# Side-chain swaps in a minibinder against a ribonuclease P protein

The starting design is a 75-residue helical minibinder that lays its first and fourth helices across the β-sheet of its target, the ribonuclease P protein component from a Patescibacteria bacterium. All structures and outcomes here are computed; none has been measured.

Target sequence: MLKRKHRLPVRAKITRSSSHKSRTFRLIIYKNNNPFSRFGFVIGKKIDKRAVVRNRTKRVMRSCIEEMLPKIENGYDMLFILQKNAVGQKRESFYSEIENLFKELKLIK

Starting binder sequence: HEELISAHKQGAAQFYFLAIVEVDPEAKPELEAALREIERTGTLSARRRFRRVLNRFLKDQPPDLAEFFQAIDAQ

Folding the sequences together gives this model.
């Protein structure tokens, strides 16, 4: 029995992802169908070989998102890919950078 | 007969492509070819092949990335 349920054709829209550059990270965004947004943080070994440094940088950025969470629009999967100059950036600078980008993208409620 | 994938899973493939190419630009030619096959066919077999290619490049990346992709796949 075919599993071809009565779905729409193969050419369904697939351009729901976008990439946005910021000073210390690139943000990849995907519009999902959930009532909530999800956030991921990645910093590659080529940016800094020391896992402790990479993990601390991600934790600082994650804490900024947690503080902003009540005002962030829902329905998105967001991946922050940290660049070299993110290493050592202060929490306040991450917060401002993220908030400014989110306002530009209309991701603040 | 071929099984089709949802528009969501097709769109998620673009998300995975953008993320991997950003962290490993050398993946672009092979992963882009697999992405184009999903766009052309929309089939489960094309998505499985894309995922196999994706996983090969993912294994050199932090496990957080693979975990995030798994959460998206669960939709």
């Amino acid at each position: 029995m075919l599993k071809r349920k009565h779905r729409l054709p193969v050419r369904a829209k697939i351009t729901r992802s976008s990439s946005h550059k910021s000073r210390t990270f690139r943000l990849i965004i995907y519009k999902n169908n959930n009532p909530f947004s999800r956030f991921g943080f990645v910093i590659g070994k080529k940016i800094d070989k020391r896992a402790v440094v990479r993990n601390r940088t991600k934790r600082v950025m994650r804490s900024c998102i947690e503080e902003m969470l009540p005002k962030i629009e829902n329905g998105y999967d967001m991946l922050f890919i940290l660049q070299k100059n993110a290493v050592g950036q202060k929490r306040e600078s991450f917060y401002s950078e993220i908030e400014n980008l989110f306002k530009e993208l209309k991701l603040i409620k | 007969h071929e099984e089709l994938i949802s528009a969501h899973k097709q769109g998620a493939a673009q998300f995975y492509f953008l993320a991997i190419v950003e962290v490993d630009p050398e993946a672009k030619p092979e992963l882009e070819a697999a992405l184009r096959e999903i766009e052309r066919t929309g089939t489960l077999s094309a998505r499985r092949r894309f995922r196999r290619v994706l996983n090969r490049f993912l294994k050199d990346q932090p496990p957080d990335l693979a975990e995030f992709f798994q959460a998206i796949d669960a939709q």

From helix 1, the binder's Phe15 and Leu18 cover the target strands around Ser17 and Ile28, while its Glu22 forms a salt bridge with target Arg26. From helix 4, the binder's Leu65 and Phe68 rest around target Leu79, and its Asp64 pairs with target Lys58. Every swap is made in the binder, and each variant is built on and compared with the running best, initially this design.

## Phe15→Ile + Pro25→Ala

This variant is far less likely to bind, by the model, and cannot be placed reliably. Phe15 in helix 1 lies against target Ile28, Ile29, Tyr30 and Leu79, whereas Pro25 only grazes target Lys46. Losing the broad aromatic ring is the likelier cause, since isoleucine covers less of the sheet.

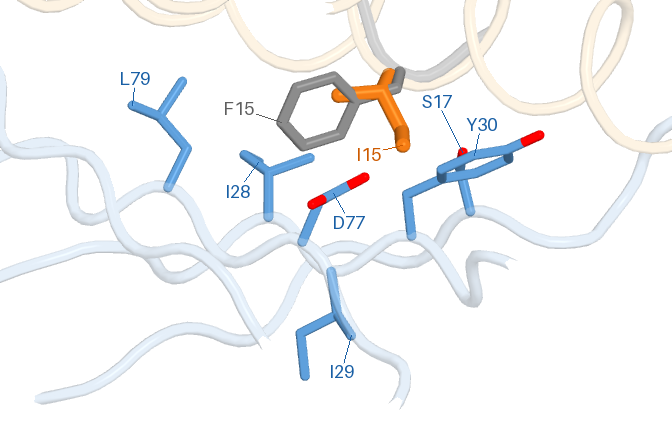
Phe15→Ile, overlaid on the earlier pose, near target Ile28, Tyr30 and Leu79, with the old side chain gray, the new one orange and target residues blue. Dashes in these pictures mark polar contacts in a single prediction; the discussion ignores those that don't recur across predictions.

## Glu3→Pro + Val23→Ile

The pair is predicted to diminish binding sharply. Position 3, in a loop, has no lasting target contact either way. Ile23 in helix 1 keeps valine's contact with target Ile81 and adds target Val42 and a backbone hydrogen bond to Lys46. Elsewhere, binder Ile72 gains target Tyr30 and binder Gln10 loses target Ile14. These contacts do not explain so large a drop.

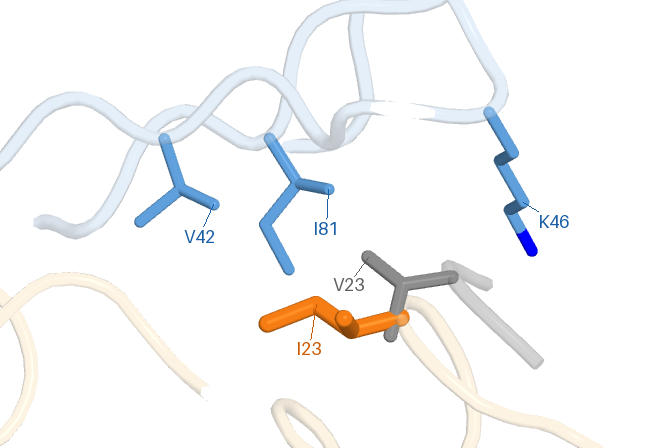
Val23→Ile beside target Val42, Lys46 and Ile81.

## Asp64→Glu + Ile72→Val

By the score, this variant is far superior, and it becomes the running best. Both swaps lie in helix 4. Glu64 keeps the salt bridge to target Lys58, perhaps reaching it more easily with its extra methylene. The smaller Val72 retains target Asp77 and also meets Tyr30, although binder Glu22 loses a hydrogen bond to target Gln83. The gain cannot be assigned to either swap alone.

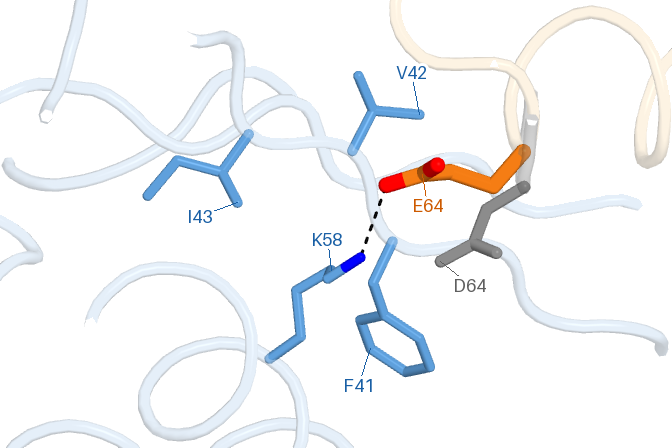
Asp64→Glu with target Lys58 and nearby Phe41, Val42 and Ile43.

## Ile38→Trp + Pro62→Tyr

These swaps make the design much less likely to bind, by the model, and leave its position uncertain. Ile38 in helix 2 has no stable target contact, while Pro62, in the loop before helix 4, rests on target Val42. Tryptophan may disturb the binder's own fold, or tyrosine may loosen a loop that proline stiffens.

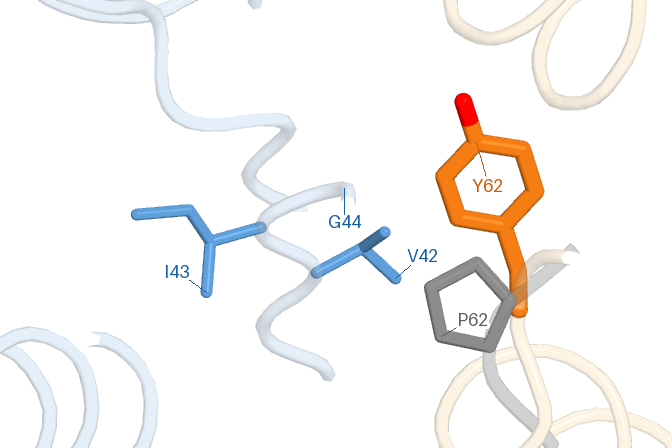
Pro62→Tyr near target Val42, Ile43 and Gly44.

## Ala7→Leu + Gln14→Glu

The result is inferior by the score. In helix 1, Leu7 fails to keep alanine's contact with target Val10, and Glu14 touches target Ser17 just as glutamine does. The lost contact or the new charge beside the target's strand could be responsible.

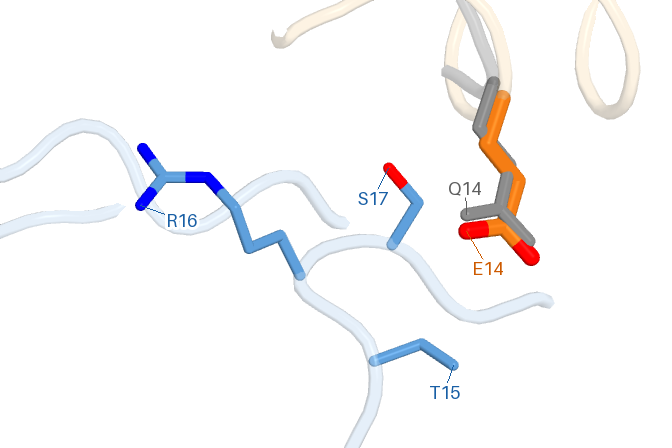
Gln14→Glu beside target Thr15, Arg16 and Ser17.

## Ser6→Gly + Leu65→Met

Predicted binding is essentially unchanged, and the running best stays. Gly6 gives up a faint loop contact with target Val10. Leu65 in helix 4 sits against target Val42 and Leu79, whereas methionine only brushes these and Ile81; binder Gln75 also loses target Asn32. A flexible hydrophobic side chain appears tolerable at position 65.

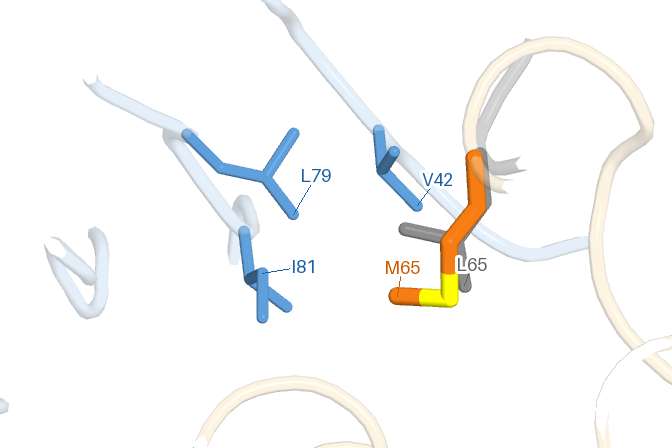
Leu65→Met over target Val42, Leu79 and Ile81.

## Gln10→Leu + Phe68→Gln

A large loss of binding is predicted for this pair. Position 10 in helix 1 only skims target Val10 with either residue. Phe68 in helix 4, however, spans target Arg38 to Gly40 and Asp77 to Leu79. Glutamine keeps only Leu79, which binder Leu65 now loses. A flat ring probably fills the space over target Gly40, which has no side chain, better than a slender polar group can.

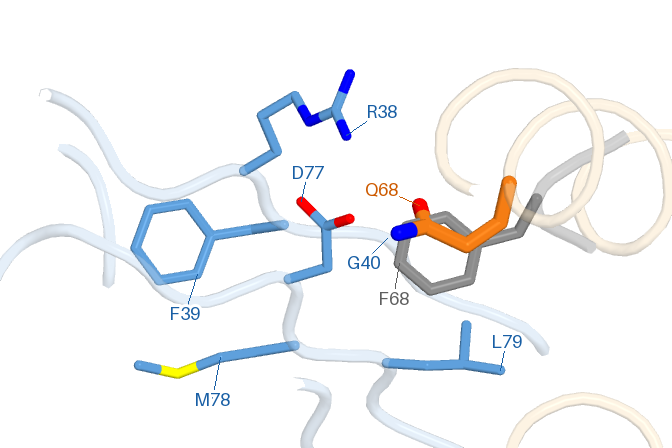
Phe68→Gln facing target Arg38 to Gly40 and Asp77 to Leu79.

## Ile5→Tyr + Glu64→Lys

The variant is far inferior by the score, with no dependable placement on the target. Ile5, in a loop, has only a marginal contact with target Val10. Lys64 puts a positive charge where glutamate pairs with target Lys58, so attraction plausibly turns into repulsion.

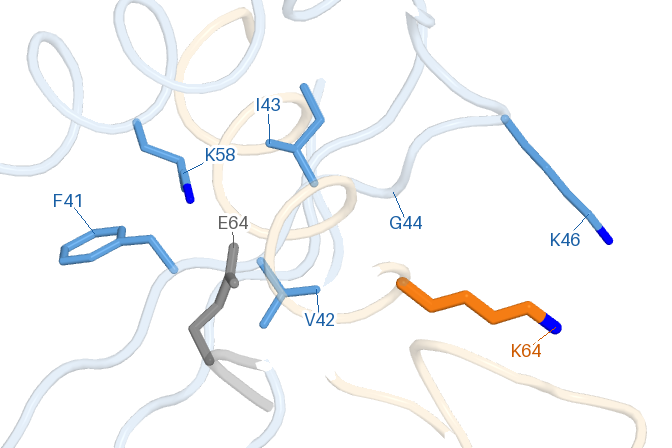
Glu64→Lys, overlaid on the earlier pose, near target Lys46 and Lys58.

## Glu67→Arg + Ala71→Glu

This variant is more likely to bind, by the model, and takes over as the running best. Both positions are in helix 4. Residue 67 has no persistent target contact before or after, and Glu71 keeps alanine's backbone hydrogen bond to target Arg38. The contacts therefore leave the gain unexplained. An acid near Arg38 may be favorable, and Arg67 could steady the helix by pairing with Glu71 one turn away.

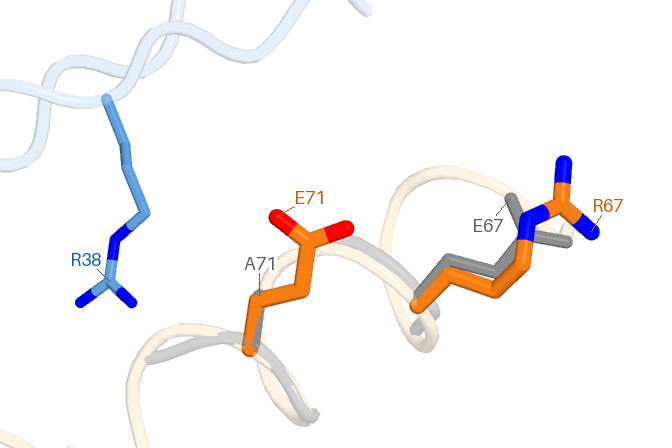
Glu67→Arg + Ala71→Glu near target Arg38.

## Glu64→Asp + Glu71→Asp

Shortening both helix 4 acids is predicted to diminish binding. Asp64 still forms the salt bridge to target Lys58, and Asp71 retains the backbone hydrogen bond to target Arg38. With charges and contacts preserved, the cost may come from aspartate's shorter reach or its weaker preference for helices.

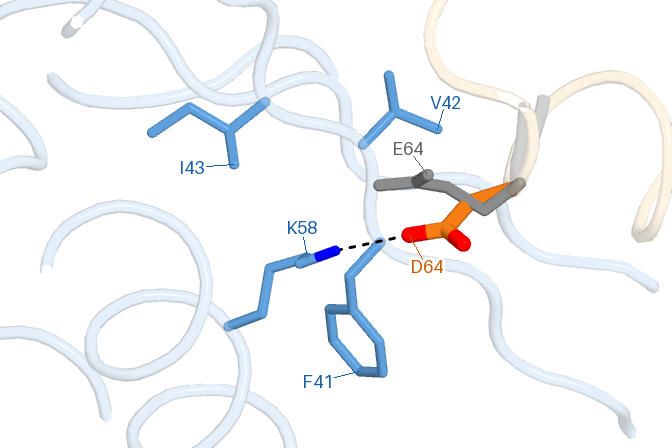
Glu64→Asp with target Lys58 and nearby Val42.

## Ala19→Asn + Glu64→Gly

By the model, the design becomes far less likely to bind, and no reliable complex emerges. Ala19 in helix 1 lightly touches target Ile28, Leu79 and Ile81, a hydrophobic setting that probably suits asparagine poorly. Gly64 removes the acid that pairs with target Lys58 and may also weaken helix 4.

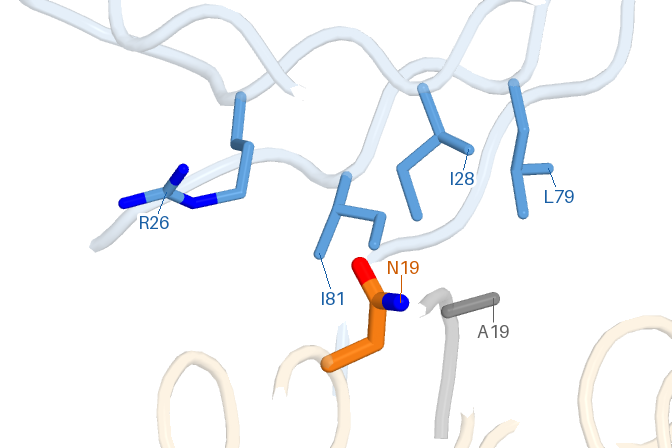
Ala19→Asn facing target Ile28, Leu79 and Ile81.

## Pro62→Ser + Glu64→Lys

This combination is far inferior by the score, and its binding mode is unresolved. Ser62 replaces the rigid loop residue that rests on target Val42, and Lys64 reverses the charge facing target Lys58. Both variants carrying Lys64 fare badly, which points to charge repulsion, though neither tests it alone.

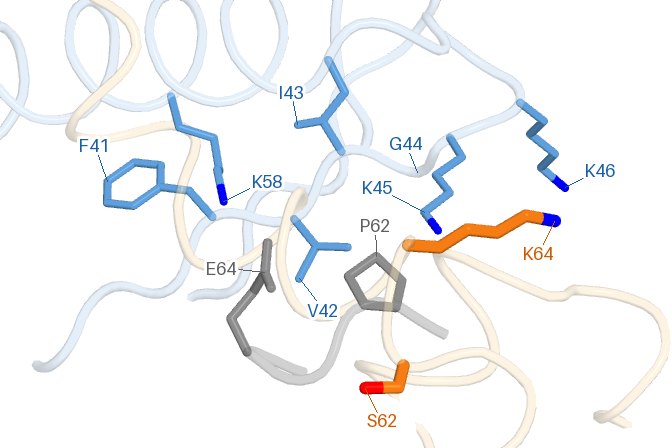
Pro62→Ser + Glu64→Lys, overlaid on the earlier pose, near target Val42, Lys46 and Lys58.

## Leu65→Ile + Glu71→Asp

Predicted binding falls steeply, and the model cannot settle on a placement. Leu65 lies against target Val42 and Leu79, and Glu71 makes the backbone hydrogen bond to target Arg38. Asp71 appeared earlier with a milder loss, so suspicion falls on Ile65. Unlike leucine or methionine, isoleucine branches next to the backbone, which may fit this helical site poorly.

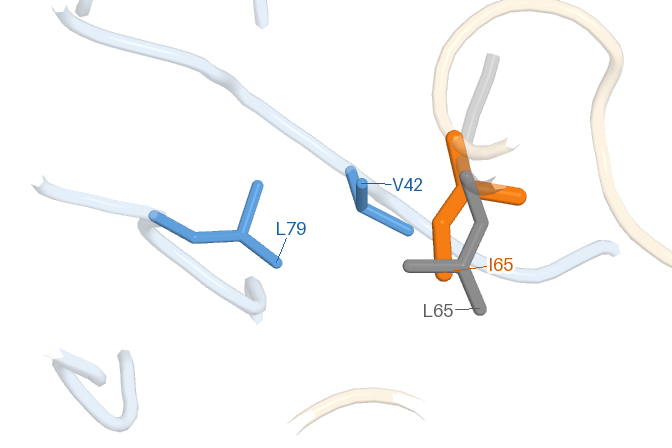
Leu65→Ile beside target Val42 and Leu79.

## Phe68→Val + Phe69→Val

With two valines in helix 4, the design is much less likely to bind, by the model, and has no well-defined position. Valine is probably too short to replace Phe68 across target Arg38 to Gly40, Met78 and Leu79. Phe69 only grazes target Leu79, so any role it has may lie within the binder.

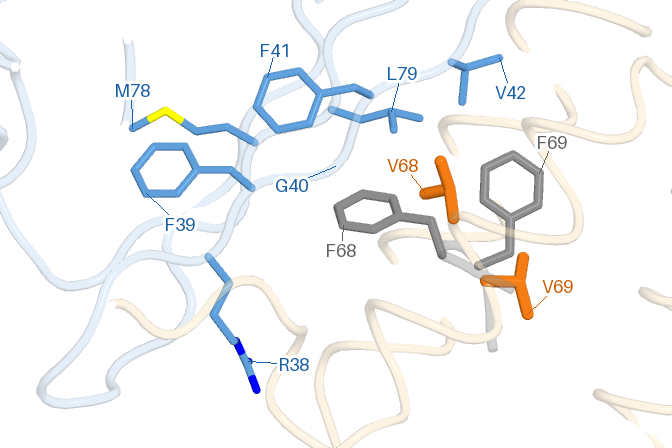
Phe68→Val + Phe69→Val near target Phe39, Gly40, Val42 and Leu79.

## Gln14→Arg + Val72→Ile

By the score, this variant is inferior. Arg14 still touches target Ser17, and Ile72 meets target Tyr30 and Asp77 as valine does. One backbone hydrogen bond appears, from binder Gly11 to target Ser17, and another disappears, from binder Val23 to target Lys46. The result fits a preference for the smaller residue at 72, but a positive charge at 14 could equally be at fault.

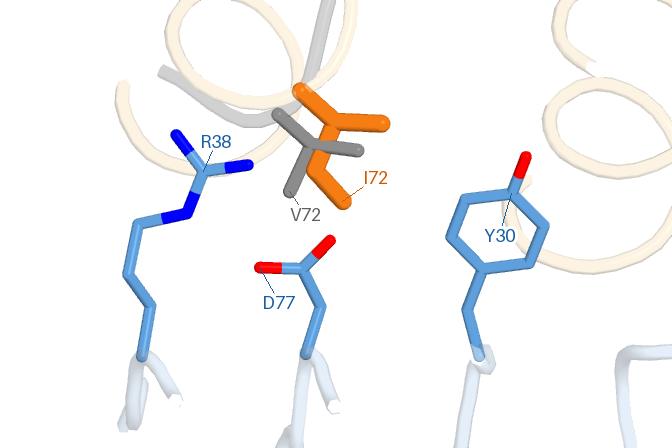
Val72→Ile among target Tyr30, Arg38 and Asp77.

## Ala19→Thr + Glu71→Arg

These swaps are predicted to diminish binding greatly. Thr19 presses on target Leu79, which alanine only brushes, and binder Phe68 loses target Met78, suggesting that the added bulk shifts the fit. Arg71 keeps the backbone hydrogen bond to target Arg38 but brings like charges together, which may also contribute.

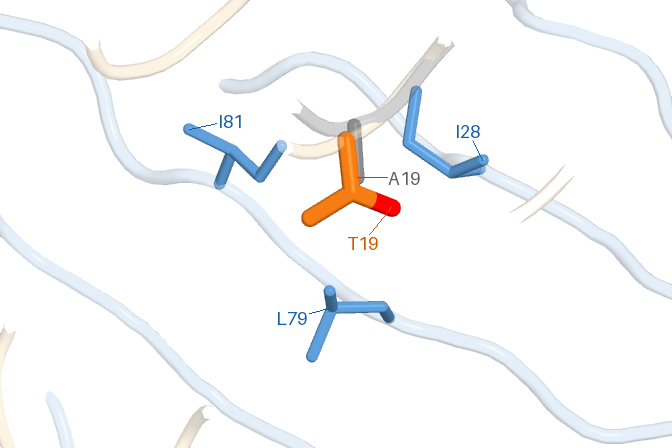
Ala19→Thr against target Ile28, Leu79 and Ile81.

## Ala7→Glu + Gln75→Ser

The variant is less likely to bind, by the model. Position 7 has no lasting target contact with either residue in this background. At the binder's C-terminus, Gln75 lies along target Asn34 and Arg38 and hydrogen-bonds to Asn34. Serine hydrogen-bonds to both but loses the close packing, which may matter more than the added bond.

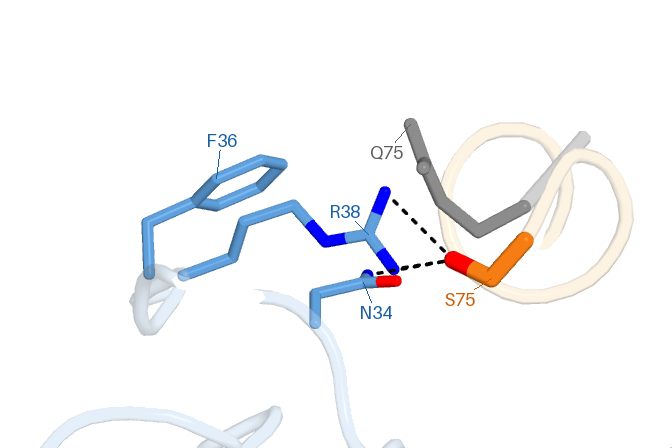
Gln75→Ser near target Asn34, Phe36 and Arg38.

## Phe68→Leu + Glu71→Trp

This pair proves far inferior by the score and yields no trustworthy complex. Leu68 is hydrophobic but lacks the flat ring that covers target Gly40 and its neighbors. Trp71 replaces the acid near target Arg38 with a bulky group. All three replacements of Phe68 accompany large losses, although each comes with a second swap.

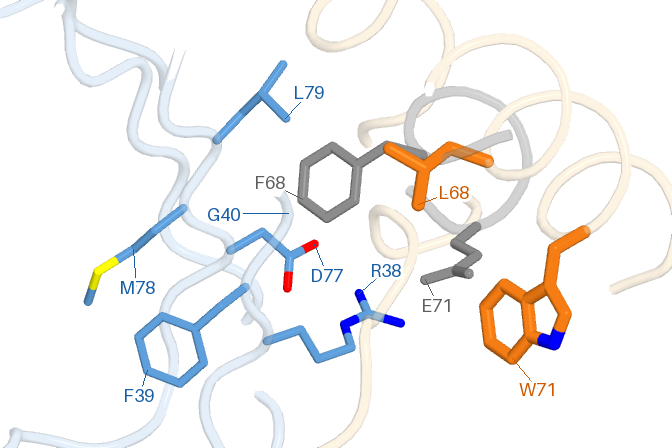
Phe68→Leu + Glu71→Trp near target Arg38, Gly40, Asp77 and Leu79.

## Gln14→Ile + Phe15→Tyr

The model predicts greatly diminished binding and cannot place this variant with confidence. Ile14 replaces a polar helix 1 residue that touches target Ser17. Tyr15 keeps the ring that covers target Ile28, Ile29, Tyr30 and Leu79, but adds a hydroxyl that may find no room or partner there. Either swap could account for the loss.

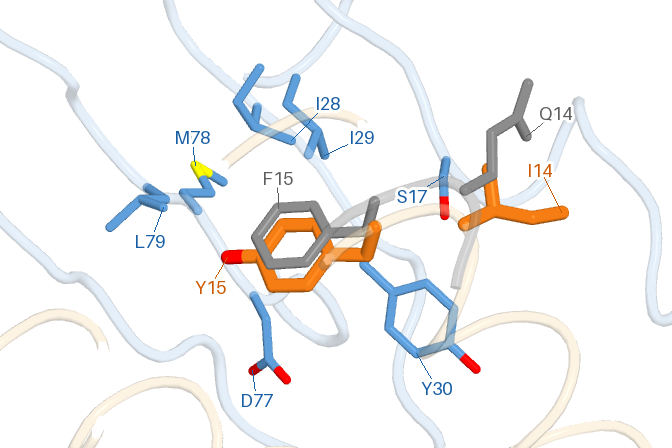
Gln14→Ile + Phe15→Tyr near target Ser17, Ile28, Tyr30 and Leu79.

## The final design and what the target favors

The best design overall carries Asp64→Glu + Glu67→Arg + Ala71→Glu + Ile72→Val, all in helix 4. It is far superior to the start by the score, and its interface is predicted with confidence.

Final binder sequence: HEELISAHKQGAAQFYFLAIVEVDPEAKPELEAALREIERTGTLSARRRFRRVLNRFLKDQPPELARFFQEVDAQ

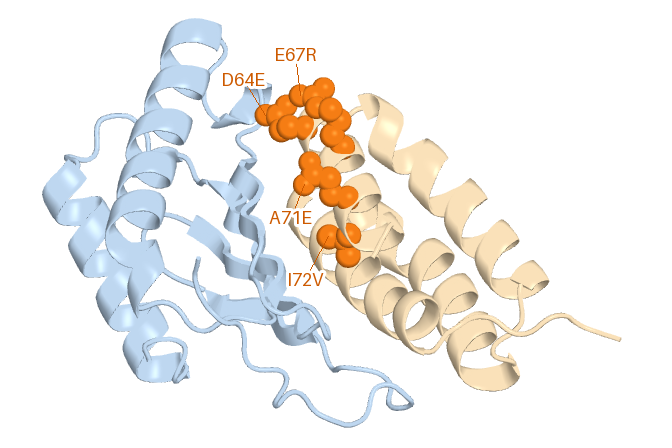
The final complex, with the target pale blue, the binder pale orange and the side chains changed from the start as orange spheres.

Because the swaps come in pairs, preferences at single positions remain inferences. The predictions favor phenylalanine at binder positions 15 and 68, covering the sheet around target Ile28, Tyr30, Gly40 and Leu79. They favor leucine or methionine at 65, against target Val42, and a small alanine at 19. Binder His8, Leu18 and Glu22, never swapped, add contacts with target Tyr30, Ile28 and Arg26, respectively.

Around this core, the predictions favor glutamate at binder position 64, facing target Lys58, and at 71, near target Arg38, together with Arg67 and Val72. They also support keeping the binder's Pro62, Gln14 and Gln75. They weigh against positive charge at 64 or 71, larger polar residues at 19, isoleucine at 65, and any of the tested replacements for Phe15 or Phe68.